Mutations in a nanobody designed against a spondin domain-containing protein

The target was a spondin domain-containing protein from Alteromonadales, or possibly one domain of it. Its site consisted mostly of loops rich in proline and glycine, with a few helix and strand residues. All structures and binding effects were predicted by computation, not measured.

Target sequence: MNIINHKLARNPLKLLGAAILVTGVSACDIDLDGDHSPDKPQQKMFEVTLTNLTQSQPFSPPALVLHSQNEMLWHLGEPASVELEMLAEGGNAQPLADLAVINKSHVKDTPVGPAGSVSWTFELEYHSDNTLSLATMLVNTNDAFTGLTGVNIAAFEIGETHEKWVPAYDSGTEYNDESAIPGPAAVTASGFDASRNTDVNRVYMHSGVLTMHELSSSVLSPEHKFDNPVAKIIIKRMQ

Starting nanobody (VHH): QVQLQESGGGLVQPGGSLRLSCAASGTISGLLFAGWYRQAPGKERELVASIFGRDFTIYAESVEGRFTISRDNVKNTLYLQMNSLKPEDTAMYYCRDYRTLSWGQGTQVTVSS

Folding the sequences together gives this model.
């Protein structure tokens, strides 16, 4: 059994046939497993860490995805995809992670609280031009999210580390009326015909929540306010 | 401030069923983003199931197919239907509201013959 430290995917090393066949001699000097690795690793290894910098904005279970170069999961000034809308309104990153352009994905299974961090460790093949994106919802909003999109990691050198400080974005798919959090779009679960009850219908920088102090119909309190940046993302090539 | 109260725990034989409830007070839209966690003696608290909005659910591998998370929007109540219970399901069960990150006080589930 592998040590408990695999990335949740159990990749048991099963040499069961080979191990059985090696019982020919009683006092085996098996110190050398024959895995004489004179070759260099053919895969790059990365660690990505997301840290929540907000006071009272939990992040929905974040998604880290690897996809084709020149693909972006969003563009400022353009309408959000339905998949991005589902993340930003309802915290559901799985549709985004299941897009056909995604080569590998990992969606966390718990939220990331203020001051909390989560990490991914993954391998990338040497000849891959994979591009990294990361997305998560700010839960005490109608449709705010944060993350990175379109980061080319193929050319990172071993030990190369990039630190990104990211703002909150607005998906532009629901009014920021704060009267119900999450808003009606998350509750109706209409995915397809995700009614975009908004004046904007484009991705833009989120200016922060107003709260009940400034908007009497808001269910939010002043501690839910945030300023940019809302998150820090560290991308490091380990090997 | 949100207050969460779990109920429905108890002693049950292996193969039995229980339904846990978590009621939220102090907020109109509590438990729309929420989950059930459990903690066995000497172990860390672990996720059992999460629900986001109406239809997005996540289950721990150890309970998938046996447990069902659901929410009653009118009552602001989160449920965990637990079927085919096993001794390893014995734990204190907690609900958590993800909007506020609040925890309930817990309800004990004991599965033994």
């Amino acid at each position: 059994m592998n040590i408990i430290n695999h990335k949740l995917a159990r990749n048991p090393l099963k040499l069961l046939g080979a191990a059985i066949l090696v019982t020919g001699v009683s006092a085996c000097d098996i110190d050398l497993d024959g895995d004489h690795s004179p070759d260099k690793p053919q895969q790059k290894m990365f660690e990505v860490t997301l840290t929540n910098l907000t006071q009272s904005q939990p992040f929905s279970p974040p998604a880290l995805v690897l996809h084709s170069q020149n693909e972006m999961l969003w563009h400022l000034g353009e309408p959000a995809s339905v998949e991005l809308e589902m993340l930003a309104e309802g915290g559901n990153a799985q549709p985004l992670a299941d897009l056909a352009v995604i080569n590998k994905s990992h969606v966390k299974d718990t939220p990331v609280g203020p001051a909390g961090s989560v990490s991914w460790t993954f391998e990338l093949e040497y000849h891959s031009d994979n591009t990294l994106s990361l997305a998560t919802m700010l839960v005490n909003t109608n449709d705010a999210f944060t993350g990175l999109t379109g980061v080319n990691i193929a050319a990172f050198e071993i030990g190369e580390t990039h630190e990104k400080w990211v703002p909150a974005y607005d998906s532009g798919t629901e009014y920021n009326d704060e009267s119900a959090i999450p808003g009606p779009a998350a509750v109706t679960a209409s995915g397809f015909d995700a009614s975009r009850n908004t004046d904007v219908n484009r991705v833009y920088m989120h200016s922060g929540v107003l709260t009940m102090h400034e908007l009497s119909s808001s269910v939010l309190s002043p501690e839910h306010k945030f300023d940019n940046p809302v998150a820090k993302i560290i991308i490091k090539r380990m090997q | 401030q949100v207050q969460l109260q779990e109920s429905g725990g108890g002693l049950v034989q292996p193969g039995g069923s229980l339904r846990l409830s978590c009621a939220a007070s102090g907020t109109i839209s509590g438990l729309l983003f929420a989950g059930w966690y459990r903690q066995a003696p000497g172990k860390e608290r672990e996720l059992v199931a999460s629900i986001f909005g109406r239809d997005f659910t996540i289950y721990a591998e150890s309970v998938e197919g046996r447990f069902t998370i659901s929410r009653d929007n009118v009552k602001n109540t989160l449920y965990l239907q637990m079927n085919s219970l096993k001794p390893e399901d014995t734990a204190m069960y907690y609900c958590r509201d993800y909007r506020t990150l609040s925890w309930g006080q817990g309800t004990q589930v004991t599965v033994s013959s």

Numbering ran sequentially along each chain rather than by an antibody scheme. Each trial mutated the binder and was compared with the incumbent, the best design up to that point.

Trial 1 made Tyr98→Thr in CDR3, where the tyrosine lay against target Pro111. The variant scored far below the starting design and could not be docked reliably. Aromatic rings stack well on proline, and the short threonine probably could not replace that surface.

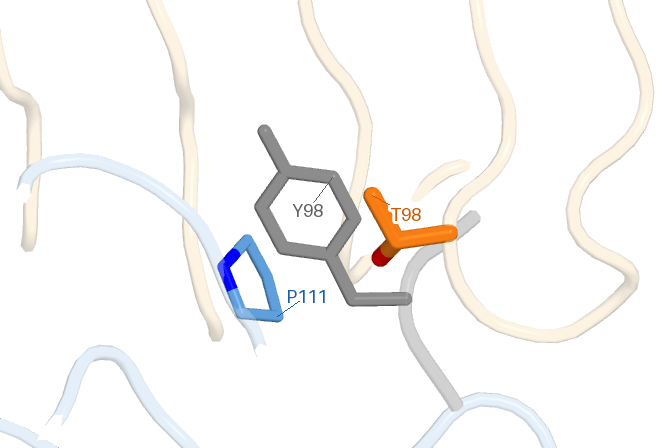
Tyr98→Thr beside target Pro111, with the old side chain gray, the new one orange and target residues blue. Here and below, any dashes link polar atoms that lie close in one sampled model; only those that persist from model to model count as bonds in the text.

Trial 2 combined Ile28→Arg in CDR1 with Arg99→Ala in CDR3. Ile28 had no consistent target contact, while Arg99 touched target Asn140 and Ile181 and hydrogen-bonded to Asn140 through its backbone. This pair scored below the incumbent. In a shifted pose, Arg28 found no stable partner and Ala99 only grazed the surface, so the Asn140 bond may have been lost without adequate compensation.

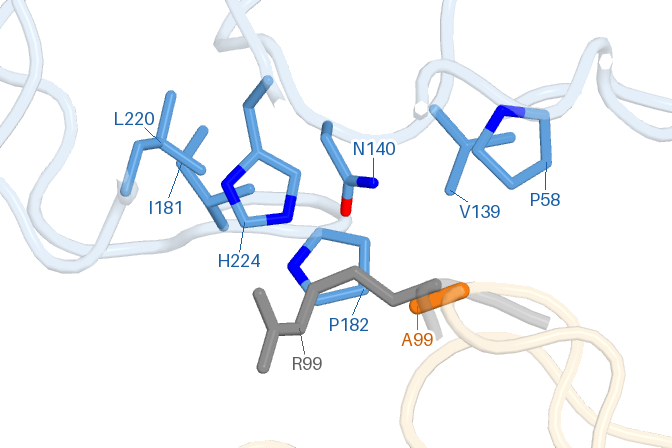
Arg99→Ala near target Pro58, Val139, Asn140, Ile181 and Pro182.

In trial 3, Arg54→Tyr replaced a CDR2 residue resting on target Val187 and Ala189. It scored about level with the incumbent and was not kept. Tyrosine preserved both contacts, added target Thr188 and made a main-chain hydrogen bond with Ala186. The position appeared to tolerate either side chain.

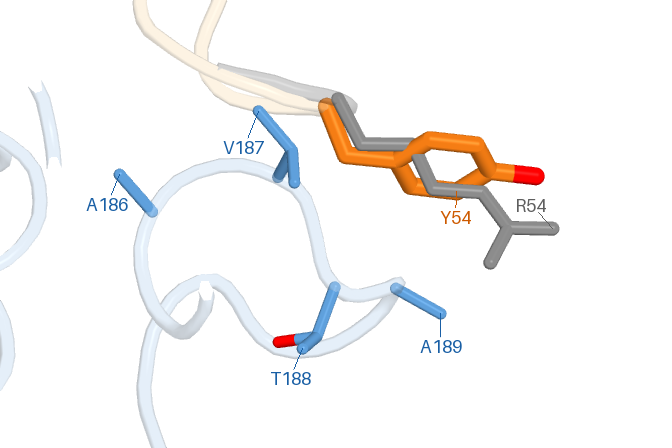
Arg54→Tyr alongside target Ala186, Val187, Thr188 and Ala189.

Trial 4 introduced Ser29→Phe in CDR1, Phe52→Leu in CDR2 and Arg99→Gly. Ser29 had brushed target Ile181, Phe52 had contacted Pro61, and Arg99 had engaged Asn140 and Ile181. Together they scored far below the incumbent, with no dependable binding mode. Added bulk, a lost ring or a more flexible CDR3 could each have contributed.

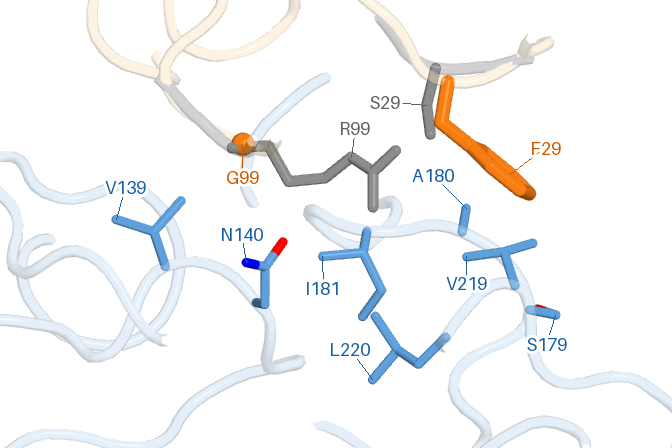
Arg99→Gly and Ser29→Phe overlaid on the earlier pose, near target Asn140, Ile181 and Val219.

Trial 5 paired Ile28→Arg, at a position still without steady contact, with Phe52→Trp, where the phenylalanine touched only target Pro61. The variant scored above the incumbent and replaced it. As the pose shifted, Arg28 reached target Val219 and Trp52 spread across Ser60, Pro61, Pro111 and Met137. The larger indole plausibly covered this mostly nonpolar patch better, although the trial did not separate the two mutations.

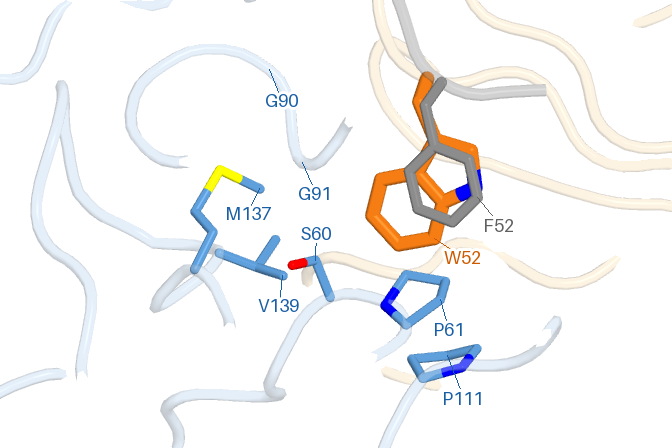
Phe52→Trp among target Ser60, Pro61, Pro111 and Met137.

Trial 6 tested Phe56→Ile in CDR2, where the ring lay on target Gly91 and Asn92. Scoring far below the incumbent, the variant gave no trustworthy pose. A flat ring can settle against glycine backbone and an amide, which branched isoleucine presumably did less well.

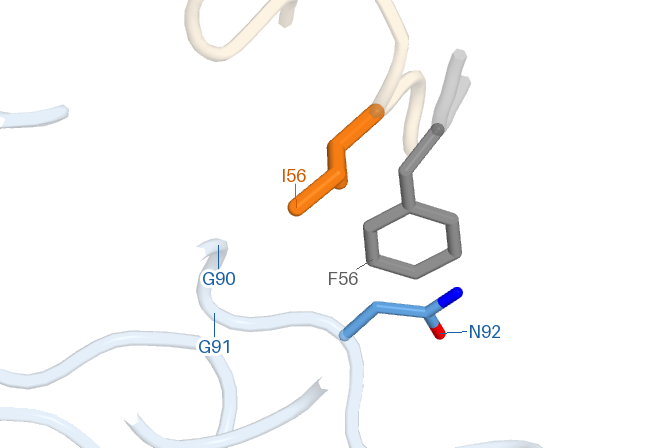
Phe56→Ile next to target Gly90, Gly91 and Asn92.

Trial 7 applied Arg99→Ala alone, removing a side chain that touched target Asn140. It scored above the incumbent and was carried forward. The backbone hydrogen bond to Asn140 survived, and both Ala99 and binder Phe33 met target Pro182 in an adjusted pose, suggesting that the smaller residue allowed a closer fit. This design differed from that of trial 2 only by Trp52, so the tryptophan accounted for its advantage over that variant.

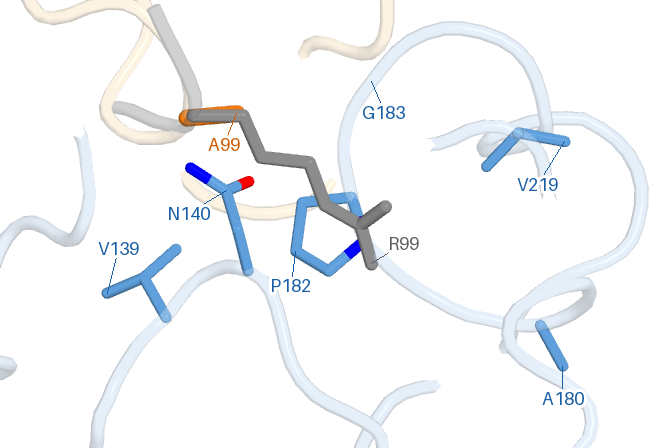
Arg99→Ala near target Val139, Asn140 and Pro182.

Trial 8 brought together Ala34→Ser in CDR1, Gly53→Ser in CDR2 and Leu101→Glu in CDR3. Ala34 had no regular contact, Gly53 skimmed target Ser190, and Leu101 leaned on Pro58. The triple mutant scored above the incumbent and succeeded it. Ser34 remained outside the interface, Ser53 touched target Ser190 and hydrogen-bonded to the Ala189 backbone, and Glu101 spanned Pro58 and Pro114. The pose moved, costing binder Tyr37 its bond to target Thr110 but letting Arg28 bond to Asn140 and the Ile181 backbone. These new polar links may have driven the gain, which could not be assigned to one mutation.

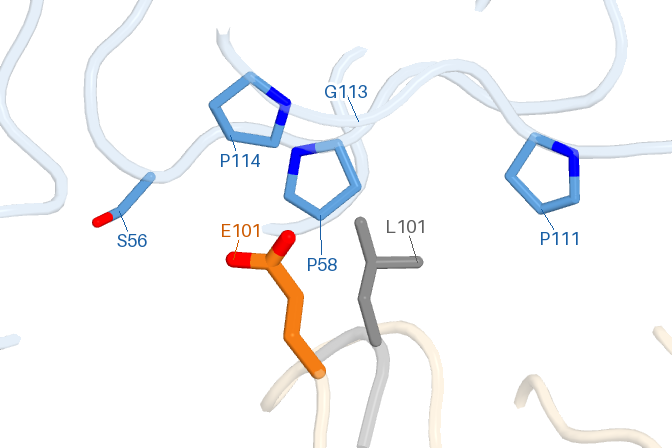
Leu101→Glu near target Ser56, Pro58 and Pro114.

In trial 9, Ile58→Gln altered a CDR2 residue in contact with target Asp109. The result scored far below the incumbent. Glutamine retained that contact, added target Pro61 and bonded to the Lys108 backbone, but binder Ser53 and Asp55 lost their hydrogen bonds to target Ala189. The local gains seemed to come at the expense of anchoring elsewhere in CDR2.

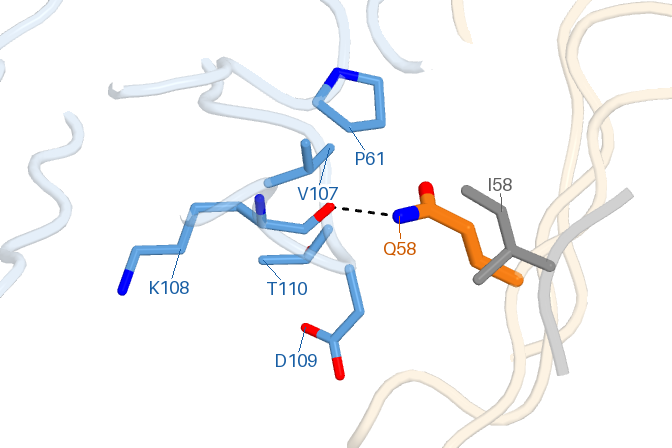
Ile58→Gln beside target Pro61, Lys108 and Asp109.

Trial 10 combined Phe56→Leu and Tyr98→Val, exchanging the rings on target Asn92 and Pro111, respectively. It scored far below the incumbent, and its placement was uncertain. Neither mutation was isolated, but the result matched the earlier losses when either ring was removed.

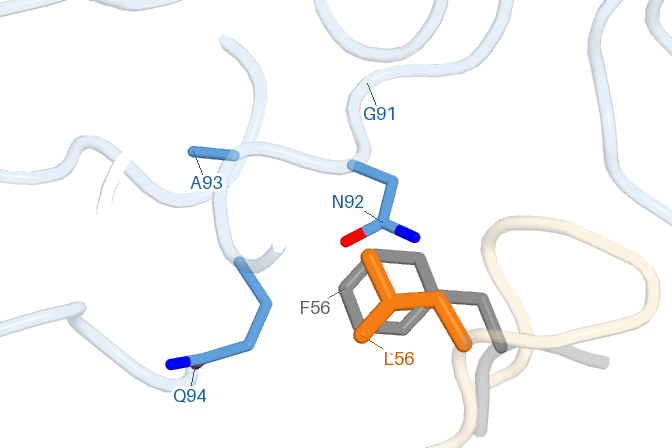
Phe56→Leu overlaid on the earlier pose, near target Gly91, Asn92 and Ala93.

Trial 11 made Glu101→Ala, shortening the side chain that spanned target Pro58 and Pro114. This one change scored far below the incumbent and left no convincing pose. Since leucine had also reached Pro58, the likely requirement was length, and the trial did not establish a need for charge.

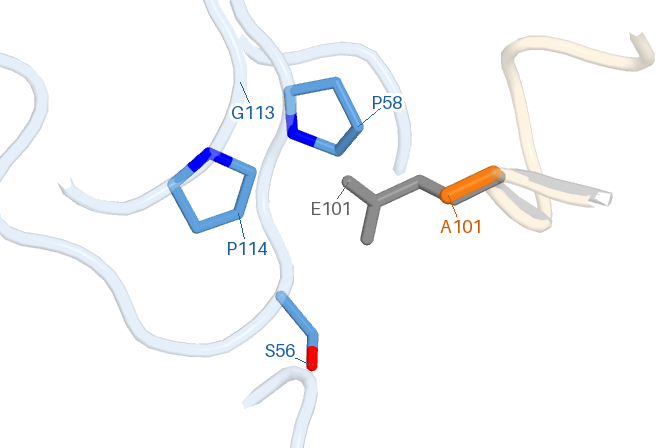
Glu101→Ala overlaid on the earlier pose, near target Pro58 and Pro114.

Trial 12 joined Leu32→Phe in CDR1 with Trp52→Asp. Leu32 had nestled against target Pro182, Ala186 and Val187, while Trp52 covered Ser60, Pro61, Pro111 and Met137. The double mutant scored far below the incumbent, without a reliable model of the complex. A small charged residue probably suited the nonpolar patch poorly, though crowding by Phe32 could also have contributed.

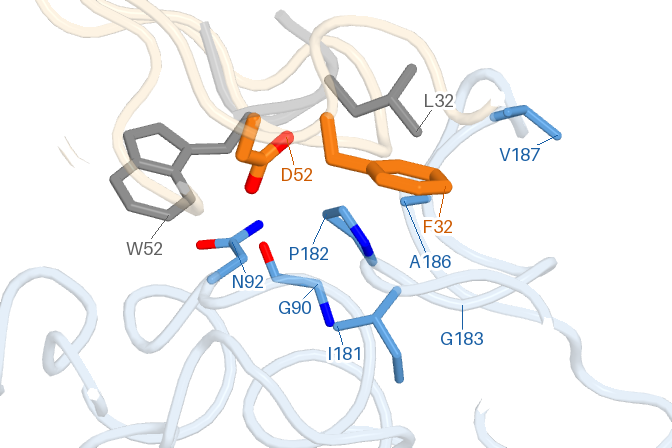
Trp52→Asp and Leu32→Phe overlaid on the earlier pose, with target Gly90, Pro182, Ala186 and Val187.

Trial 13 comprised Arg28→Leu, Phe33→Tyr and Tyr98→Ile. Arg28 had bonded to target Asn140 and Ile181, and Tyr98 had rested on Pro111. Phe33, in CDR1, had contacted target Gly90, Met137, Val139, Pro182 and Ala186. The combination scored far below the incumbent and was not placed with confidence. Lost hydrogen-bond donors, a hydroxyl in a nonpolar patch and a missing ring were all possible causes.

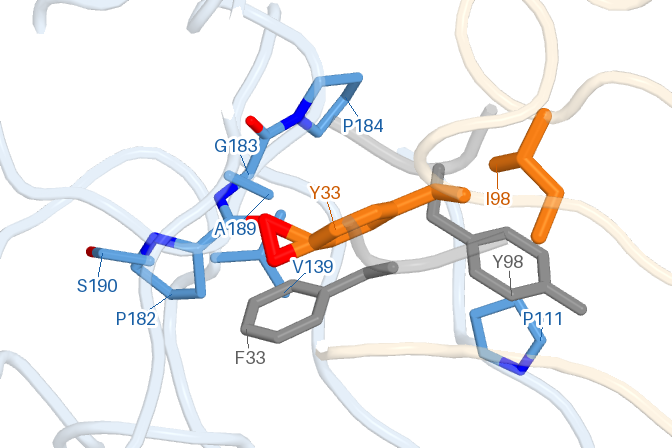
Phe33→Tyr and Tyr98→Ile with target Pro111, Val139 and Pro182.

Trial 14 put Phe56→Lys at the position touching target Asn92. It scored far below the incumbent. Lysine held no lasting contact, binder Ser53 and Arg54 lost their bonds to target Ala189, and Phe33 parted from Ala186. The ring may therefore have helped position the whole CDR2 loop.

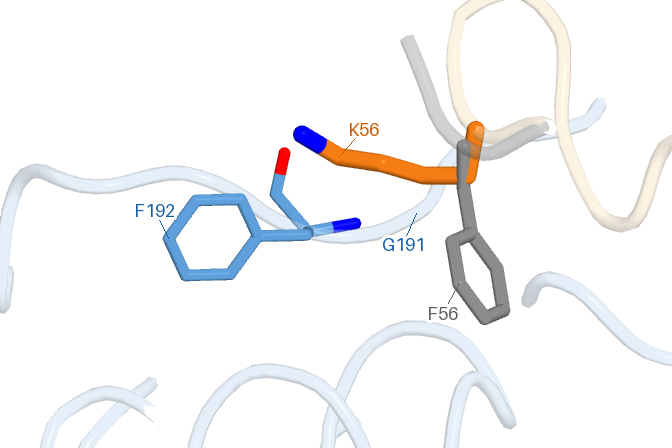
Phe56→Lys near target Gly191 and Phe192, with the old binder overlaid on the new pose.

Trial 15 coupled Phe33→Asn with Ile58→Arg. Phe33 had occupied the patch around target Met137, Val139 and Pro182, and Ile58 had touched Asp109. The pair scored far below the incumbent, and no clear pose emerged. Any attraction between arginine and Asp109 was apparently insufficient, and the loss of Phe33 packing was a plausible but unseparated cause.

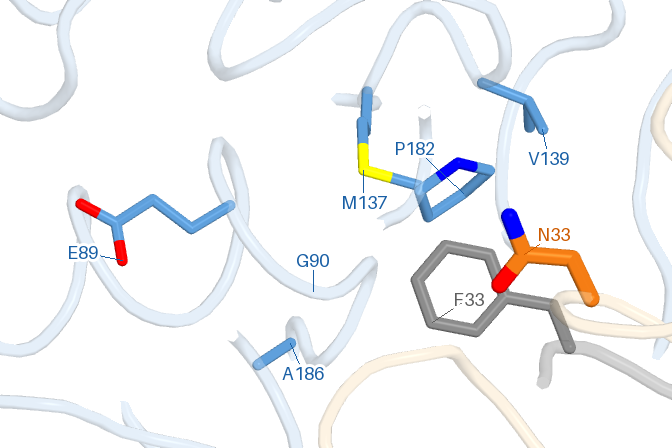
Phe33→Asn amid target Gly90, Met137, Val139, Pro182 and Ala186.

The best design overall came from trial 8 and carried Ile28→Arg, Ala34→Ser, Phe52→Trp, Gly53→Ser, Arg99→Ala and Leu101→Glu. It scored far above the starting design, and its interface was predicted with confidence.

Final sequence: QVQLQESGGGLVQPGGSLRLSCAASGTRSGLLFSGWYRQAPGKERELVASIWSRDFTIYAESVEGRFTISRDNVKNTLYLQMNSLKPEDTAMYYCRDYATESWGQGTQVTVSS

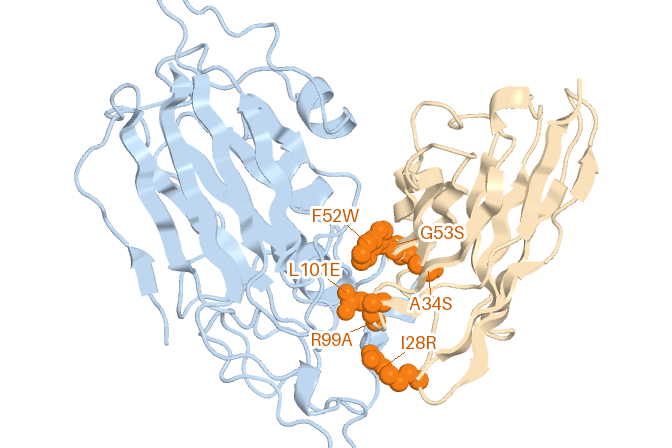
The final complex, with the target pale blue, the binder pale orange and side chains that differ from the start as orange spheres.

Overall, the predictions favored aromatic rings on this target's proline- and glycine-rich surface: binder Trp52 over target Pro61, Pro111 and Met137, Tyr98 on Pro111, and Phe56 on Asn92. Binder Phe33 and Leu32 covered the nonpolar patch around target Pro182, although neither was tested alone. The preferred design also had a small side chain at binder position 99, isoleucine at 58, and a side chain at 101 long enough to reach target Pro58.

Hydrogen bonds completed the modelled interface, from binder Arg28 to target Asn140 and Ile181, from the Ala99 backbone to Asn140, and from Ser53, Arg54 and Asp55 to the Ala189 backbone. Binder position 54 accepted arginine or tyrosine in the starting design. The predictions argued against replacing the interface rings with aliphatic or polar residues, trimming position 101 to alanine, or gaining local contacts at the cost of the CDR2 bonds to target Ala189.